User: How does this starting minibinder sit on its target, a GrpB family protein from a Deltaproteobacteria bacterium?

Target: MRKVVTPSEKRLIRAERRAEEYITIHEYDPRWPALFASERAGITGALGEAIAIEHMGSTAVPGLEAKPIVDIIACVAHLPLSDDQVRALNALDYEYLGESGVPGRAYFRKREPQPFYLHIVQYESSLWDHNLLFRDYLQAHPEEARRYGSLKRKLAGDAGHSLLVYSDRKSRFISRTLERAREWRRDAQQD

Starting binder: MIEELNKKEKKILRKYLKAYIKLIKKIKSGKSTGEPAHDFYQILKIQNPKLAKVLIEEYKKIAQ

Structure prediction before any mutation:
């Protein structure tokens, strides 16, 4: 039975390993919330009528190890964005990247001096609810936040892991956590 | 677009496509945030932009 890996498969395997080297987890930086707050004002002006703009992702959870990239999610009434809105965000050094693999999202990236990822979704998007529920739950449960940070650091450090293993392991944790977060939210609403 | 891939690339793409569909379904059903699918796509886009583009197009055909 043949076990030879083709040259193209070797290139893909090597590329997956190099991508894992790109994932750098830093200790929580207490400046992240203030960096979000400063950025929020400009984004509000650029969008003109955002329903809400929130700090999300791991940098929004005190004590959680994270990539040093501040994730912002904005909820708007209408997508796609107007050309004027895109131009206004470009003037703030946000590069428009389309959906970038997540359907129903307008995605922007600002790289300097502090990296920001801006996720723009439409009203009632499940991406809005799930990202904020995950954030709120980890804020309230520091032990789960530490568990998530340890998982991410382990995945970033393992040289042999593929994109598929990284994504599956991370996704499984998020799924289980969101199940607990929904119960937690329901319990709080009943009381 | 998929016609531009050789047999080995098509096989590898199918593996990534299955994993990606699973992630997107979890996001849509509320079982995940967008973060894992975003990371997956961004890393693949850097490593192999041709496969990343084909993956998204094949996903759209399957998800319709």
């Amino acid at each position: 039975m043949r076990k030879v890996v083709t040259p193209s498969e070797k290139r893909l395997i090597r590329a997956e390993r190099r991508a894992e080297e790109y994932i750098t987890i830093h200790e929580y930086d207490p400046r992240w919330p203030a960096l979000f707050a400063s950025e929020r004002a400009g984004i509000t002006g650029a969008l003109g009528e955002a329903i809400a703009i929130e700090h999300m992702g791991s940098t929004a959870v005190p004590g959680l190890e994270a990539k040093p990239i501040v994730d912002i999610i904005a909820c708007v009434a209408h997508l796609p964005l107007s050309d004027d809105q895109v131009r206004a965000l470009n003037a703030l050094d946000y590069e428009y990247l389309g959906e970038s693999g997540v359907p129903g999202r307008a995605y922007f990236r600002k790289r300097e001096p502090q990296p920001f990822y801006l996720h723009i979704v439409q009203y009632e998007s499940s991406l809005w609810d799930h990202n904020l529920l995950f954030r709120d739950y980890l804020q309230a449960h520091p032990e789960e936040a530490r568990r998530y940070g340890s998982l991410k650091r382990k995945l970033a450090g393992d040289a042999g892991h593929s994109l598929l293993v990284y994504s599956d392991r991370k996704s499984r944790f998020i799924s289980r956590t969101l199940e607990r977060a929904r119960e937690w939210r329901r319990d709080a609403q009943q009381d | 677009m998929i016609e531009e891939l050789n047999k080995k690339e098509k096989k590898i793409l199918r593996k990534y496509l299955k994993a990606y569909i699973k992630l997107i379904k979890k996001i849509k059903s509320g079982k995940s945030t967008g973060e894992p699918a975003h990371d997956f796509y961004q890393i693949l886009k850097i490593q192999n932009p041709k496969l990343a583009k084909v993956l998204i197009e094949e996903y759209k055909k399957i998800a319709q």

Advisor: The binder has three helices. On the first, Y16 rests against target L163 and L164, while Y20 and I24 meet the target loop at G101 and P103. A connecting loop runs past target N131, F134, S175 and R182. On the second helix, E35 and D39 form salt bridges with target K170, and H38 hydrogen-bonds to target R105. The third contributes Y59, against target P103.

All structures and binding changes here are computed, with no measurement to confirm them.

User: What does K31S+T33S do?

Advisor: The modelled interface improves, and this design becomes the running best. Both mutations shorten side chains in the connecting loop. S31 keeps a backbone hydrogen bond to target S175, while S33 only grazes the patch where threonine sat against target N131, F134 and I174. Binder I46 newly meets target R18 and A19, which may offset that loss, but neither mutation can be credited alone.

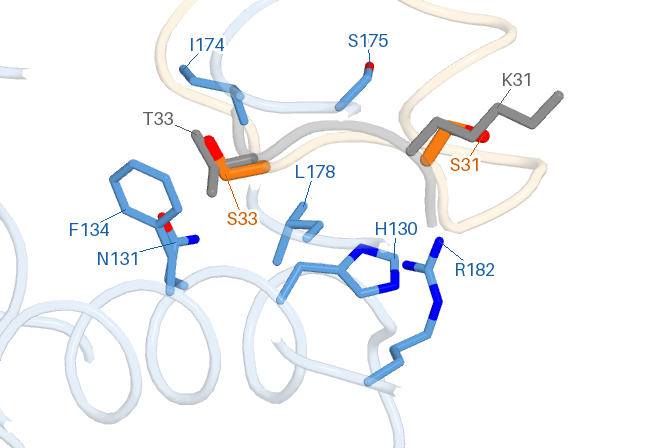
K31S and T33S near target N131, F134, I174 and S175, with old side chains gray, new ones orange and target residues blue. Throughout, dashed lines are the polar contacts of just the one model drawn; only those that persist from model to model count as bonds in the text.

User: What about G30D+E35D?

Advisor: This is predicted to diminish binding sharply, so the running best stays. The binder adopts a different pose. G30 had backbone hydrogen bonds to target H130 and R182, and E35 reached target Y148 and K170, but neither aspartate makes a steady contact. Glycine allows backbone angles that other residues resist, so replacing it may distort the loop.

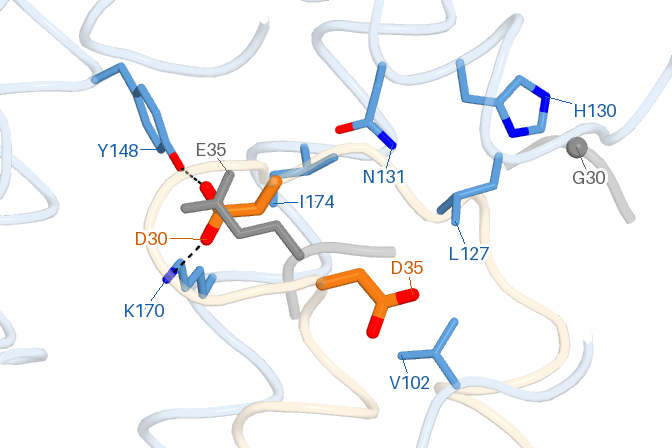
G30D and E35D with target H130, Y148 and K170.

User: And Y16F+K26P?

Advisor: By the model, it is far less likely to bind, and is not kept. No reliable pose emerges. Y16 lay against target L164, and K26 hydrogen-bonded to target S171. Proline cannot supply that side-chain bond and may disrupt the first helix, though the loss of tyrosine's hydroxyl could also matter.

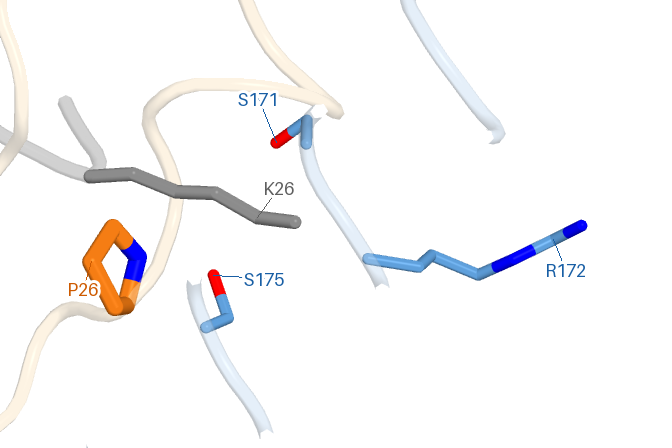
K26P laid onto the earlier pose, near target S171, R172 and S175.

User: How does K26Y+F40T fare?

Advisor: The modelled interface deteriorates severely, leaving the running best unchanged. The binder's placement is uncertain, so the old contacts are the only guide. Tyrosine may not reproduce K26's bond to target S171, and threonine offers much less nonpolar surface than F40 laid against target L163 and S167.

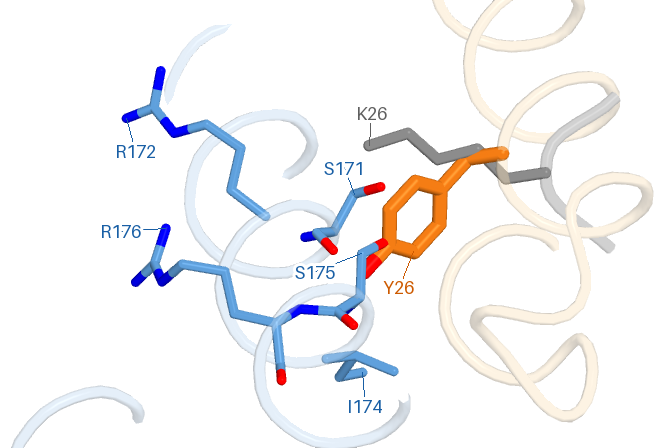
K26Y laid onto the earlier pose, near target S171, I174 and S175.

User: What happens with G30S+Q42S?

Advisor: Predicted binding drops steeply, and the pair is discarded. The model cannot settle on a pose. Even serine may disturb the turn that presents G30's backbone to target H130 and R182. The second-helix mutation also shortens Q42, which leaned on target Y22.

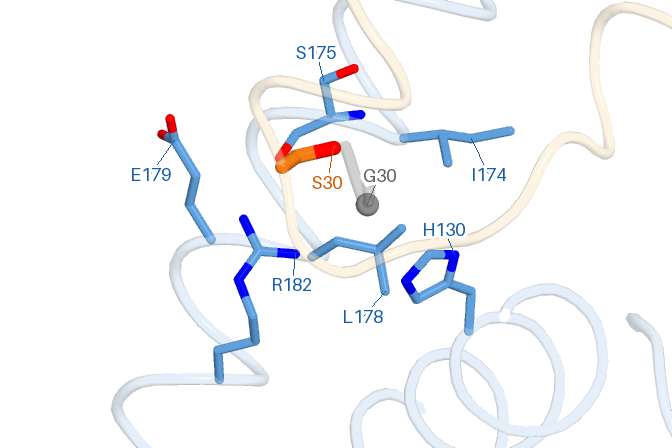
G30S laid onto the earlier pose, near target H130, L178 and R182.

User: And G30N+H38M?

Advisor: This design is much less likely to bind, by the model, and is set aside. It has no dependable pose. The loop glycine is again replaced, and methionine cannot match the hydrogen bonds H38 made to target Y22 and R105, or its flat ring against target Y107. Either change could be responsible.

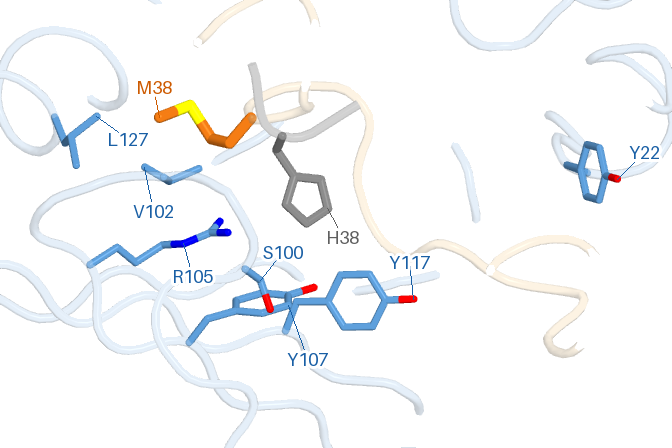
H38M among target Y22, R105 and Y107.

User: What does I24L+E35R give?

Advisor: A large predicted loss of binding, so the running best holds. No trustworthy placement is found. Arginine puts a positive charge where E35 paired with target K170, which plausibly causes repulsion. Leucine also reshapes the first-helix side chain that rested on target P103.

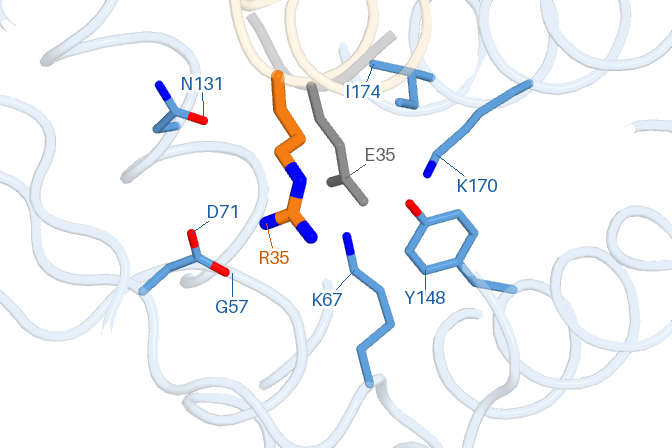
E35R laid onto the earlier pose, near target K67, Y148 and K170.

User: How about Y16H+I27W?

Advisor: The modelled interface deteriorates badly, and neither mutation is carried forward. The pose is unresolved. Histidine is a more polar partner than Y16 for target L164, and tryptophan may be too bulky where I27 met target L127.

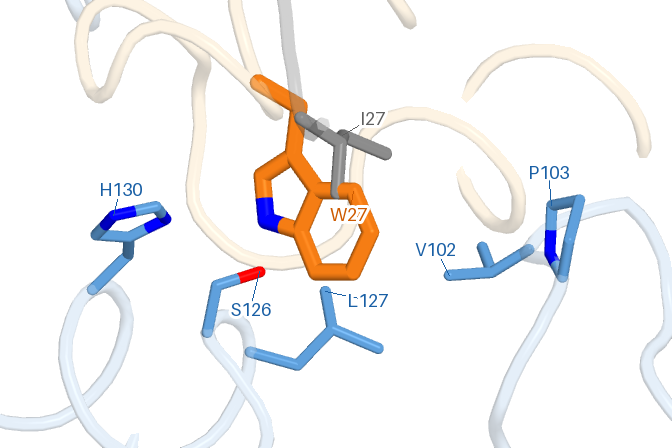
I27W laid onto the earlier pose, near target P103, L127 and H130.

User: And I27Q+I56W?

Advisor: This is predicted to boost binding, making it the new running best. Q27 still lies against target L127, so that contact does not require a hydrophobic residue. On the third helix, I56 only brushed target G101, whereas W56 covers target E99, G101 and P103. That broad ring is a plausible source of the gain, though it is not tested alone. Elsewhere, binder Q42 gains a hydrogen bond to the backbone of target S100, while binder D39 loses target Y166.

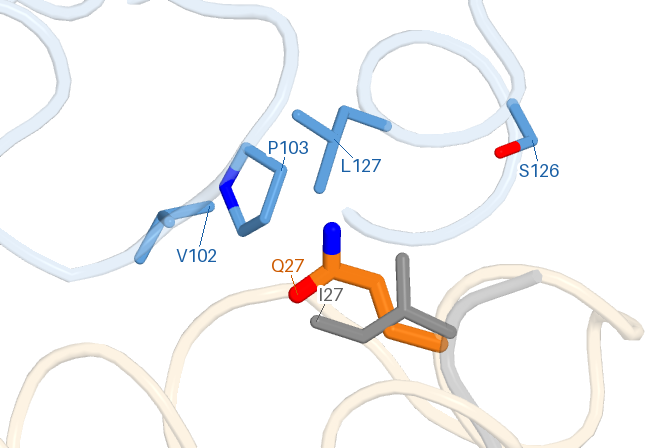
I27Q beside target V102, P103, S126 and L127.

User: What follows from S33T+Q47R?

Advisor: The design is more likely to bind, by the model, and takes over as the running best. Restoring threonine extends the loop's contact from target N131 to F134 and I174 as well. On the second helix, R47 keeps glutamine's contact with target A19 and adds a salt bridge to target E16. Both the fuller packing and the charge pairing may help.

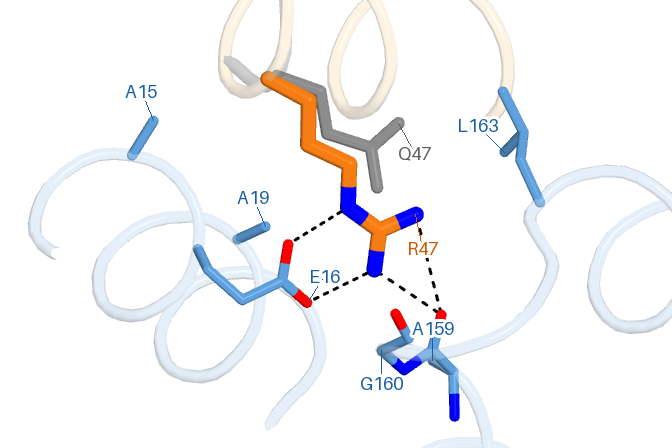
Q47R near target A15, E16 and A19.

User: What about T33W+L44F?

Advisor: The modelled interface deteriorates, so the pair is dropped. W33 keeps threonine's partners and adds target H130, while F44 meets target L163 just as leucine did. The contacts do not explain the decline, although the larger rings might fit less comfortably.

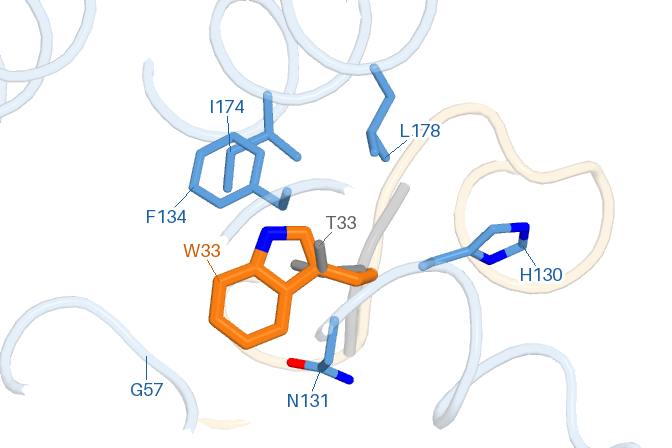
T33W among target H130, N131, F134 and I174.

User: And G34P+E35Q?

Advisor: Predicted binding is about the same, and the running best stays. At the start of the second helix, P34 settles against target V102, L127 and N131, which glycine scarcely reached. Q35 touches target I174 but gives up glutamate's hydrogen bond to target Y148 and salt bridge to target K170. Those bonds are therefore dispensable in this pairing, perhaps because proline's packing compensates.

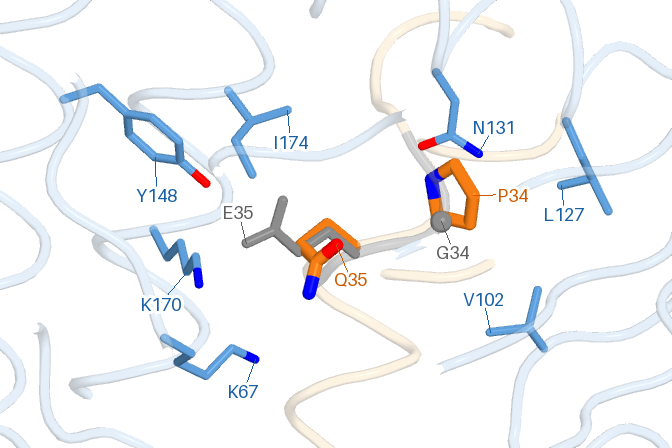
G34P and E35Q with target V102, L127, N131, K170 and I174.

User: How does P36D+F40Y compare?

Advisor: The modelled interface is essentially no better or worse, so nothing is carried forward. D36 keeps proline's contacts with target S171 and I174 and adds a hydrogen bond to S171. Y40 extends phenylalanine's reach from target L163 to L164 and S167, while binder Y16 loses target L163. The cost of burying more polar groups may cancel the added contacts.

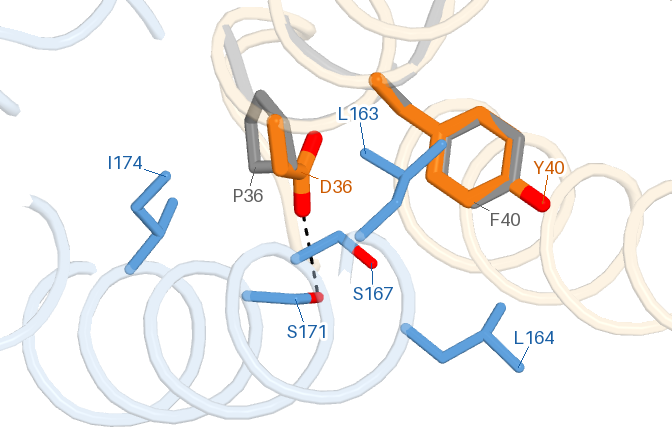
P36D and F40Y with target L163, L164, S167, S171 and I174.

User: What does S32R+H38F do?

Advisor: It is predicted to diminish binding, and the running best is retained. In the loop, R32 gains a backbone hydrogen bond to target H130, which serine only skimmed. F38 still meets target Y107 and Y117, and adds S100 and V102, but loses histidine's hydrogen bonds to target Y22 and R105. Binder Q42 also loses its bonds to target S100. As with methionine earlier, a nonpolar residue at 38 may leave polar partners unsatisfied.

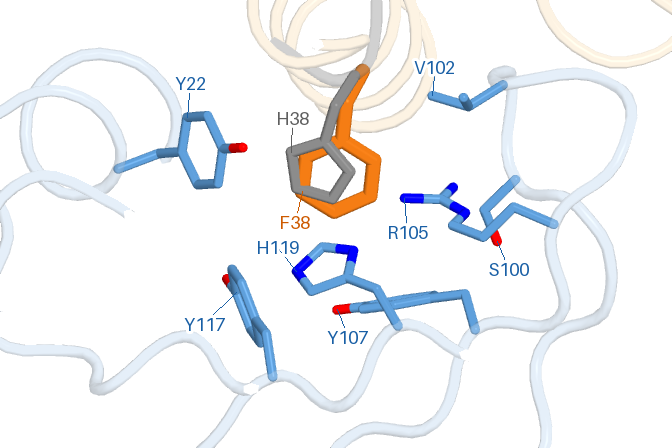
H38F among target Y22, R105, Y107 and Y117.

User: And T33M+I46M?

Advisor: By the model, this design is less likely to bind, and is not adopted. M33, like tryptophan, adds target H130 to threonine's contacts. M46 retains target R18 but loses A19 and Y22, and nearby binder R47 loses its salt bridge to target E16. Branched isoleucine may hold this patch better than flexible methionine.

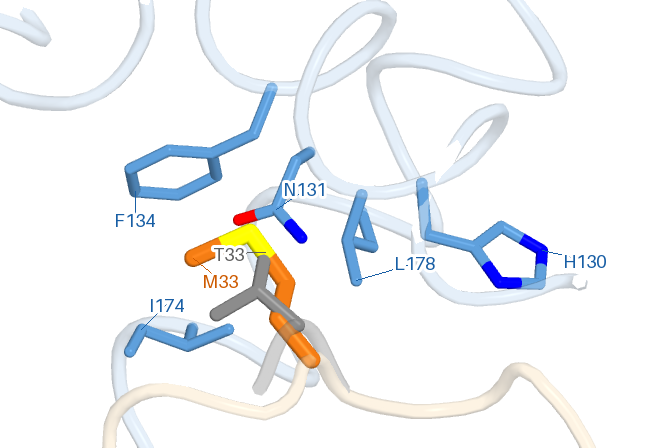
T33M among target H130, N131, F134 and I174.

User: Which design is best overall?

Advisor: The one carrying I27Q+K31S+Q47R+I56W, with position 33 back at threonine. It is predicted to bind far better than the start, and its modelled interface is confident.

Final binder: MIEELNKKEKKILRKYLKAYIKLIKKQKSGSSTGEPAHDFYQILKIRNPKLAKVLWEEYKKIAQ

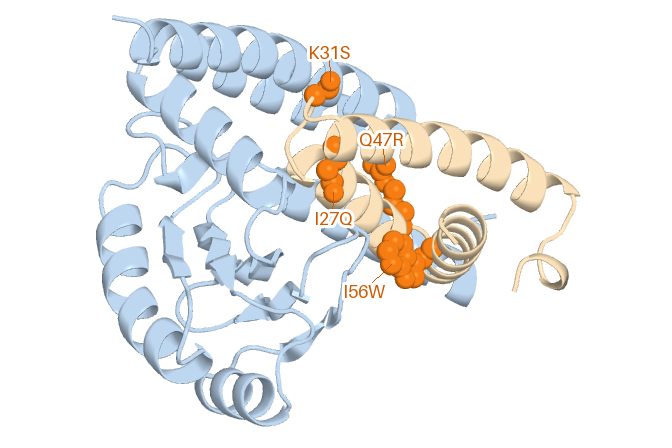
The final complex, with the target pale blue, the binder pale orange and side chains that differ from the start as orange spheres.

User: What does this target want from a binder?

Advisor: Mutations come in pairs, so single-position preferences are inferences. The predictions favor nonpolar cover for target L163 from binder Y16, F40, I43 and L44, with tyrosine also tolerated at 40. They favor broad coverage of the target loop from E99 to P103 by binder Y20, I24, Y41, W56 and Y59, and branched I46 against target R18, A19 and Y22.

Among polar contacts, they favor binder H38 bonding to target Y22 and R105, K26 reaching target S171, D39 pairing with target K67 and K170, and R47 pairing with target E16. Binder E35 also suits target K170, though glutamine is tolerated alongside P34.

In the connecting loop, they favor glycine at 30 and a small side chain at 33, such as threonine against target N131, F134 and I174. They argue against replacing G30 or K26, bulk at 27 or 33, positive charge at 35, nonpolar residues at 38 and a small side chain at 40.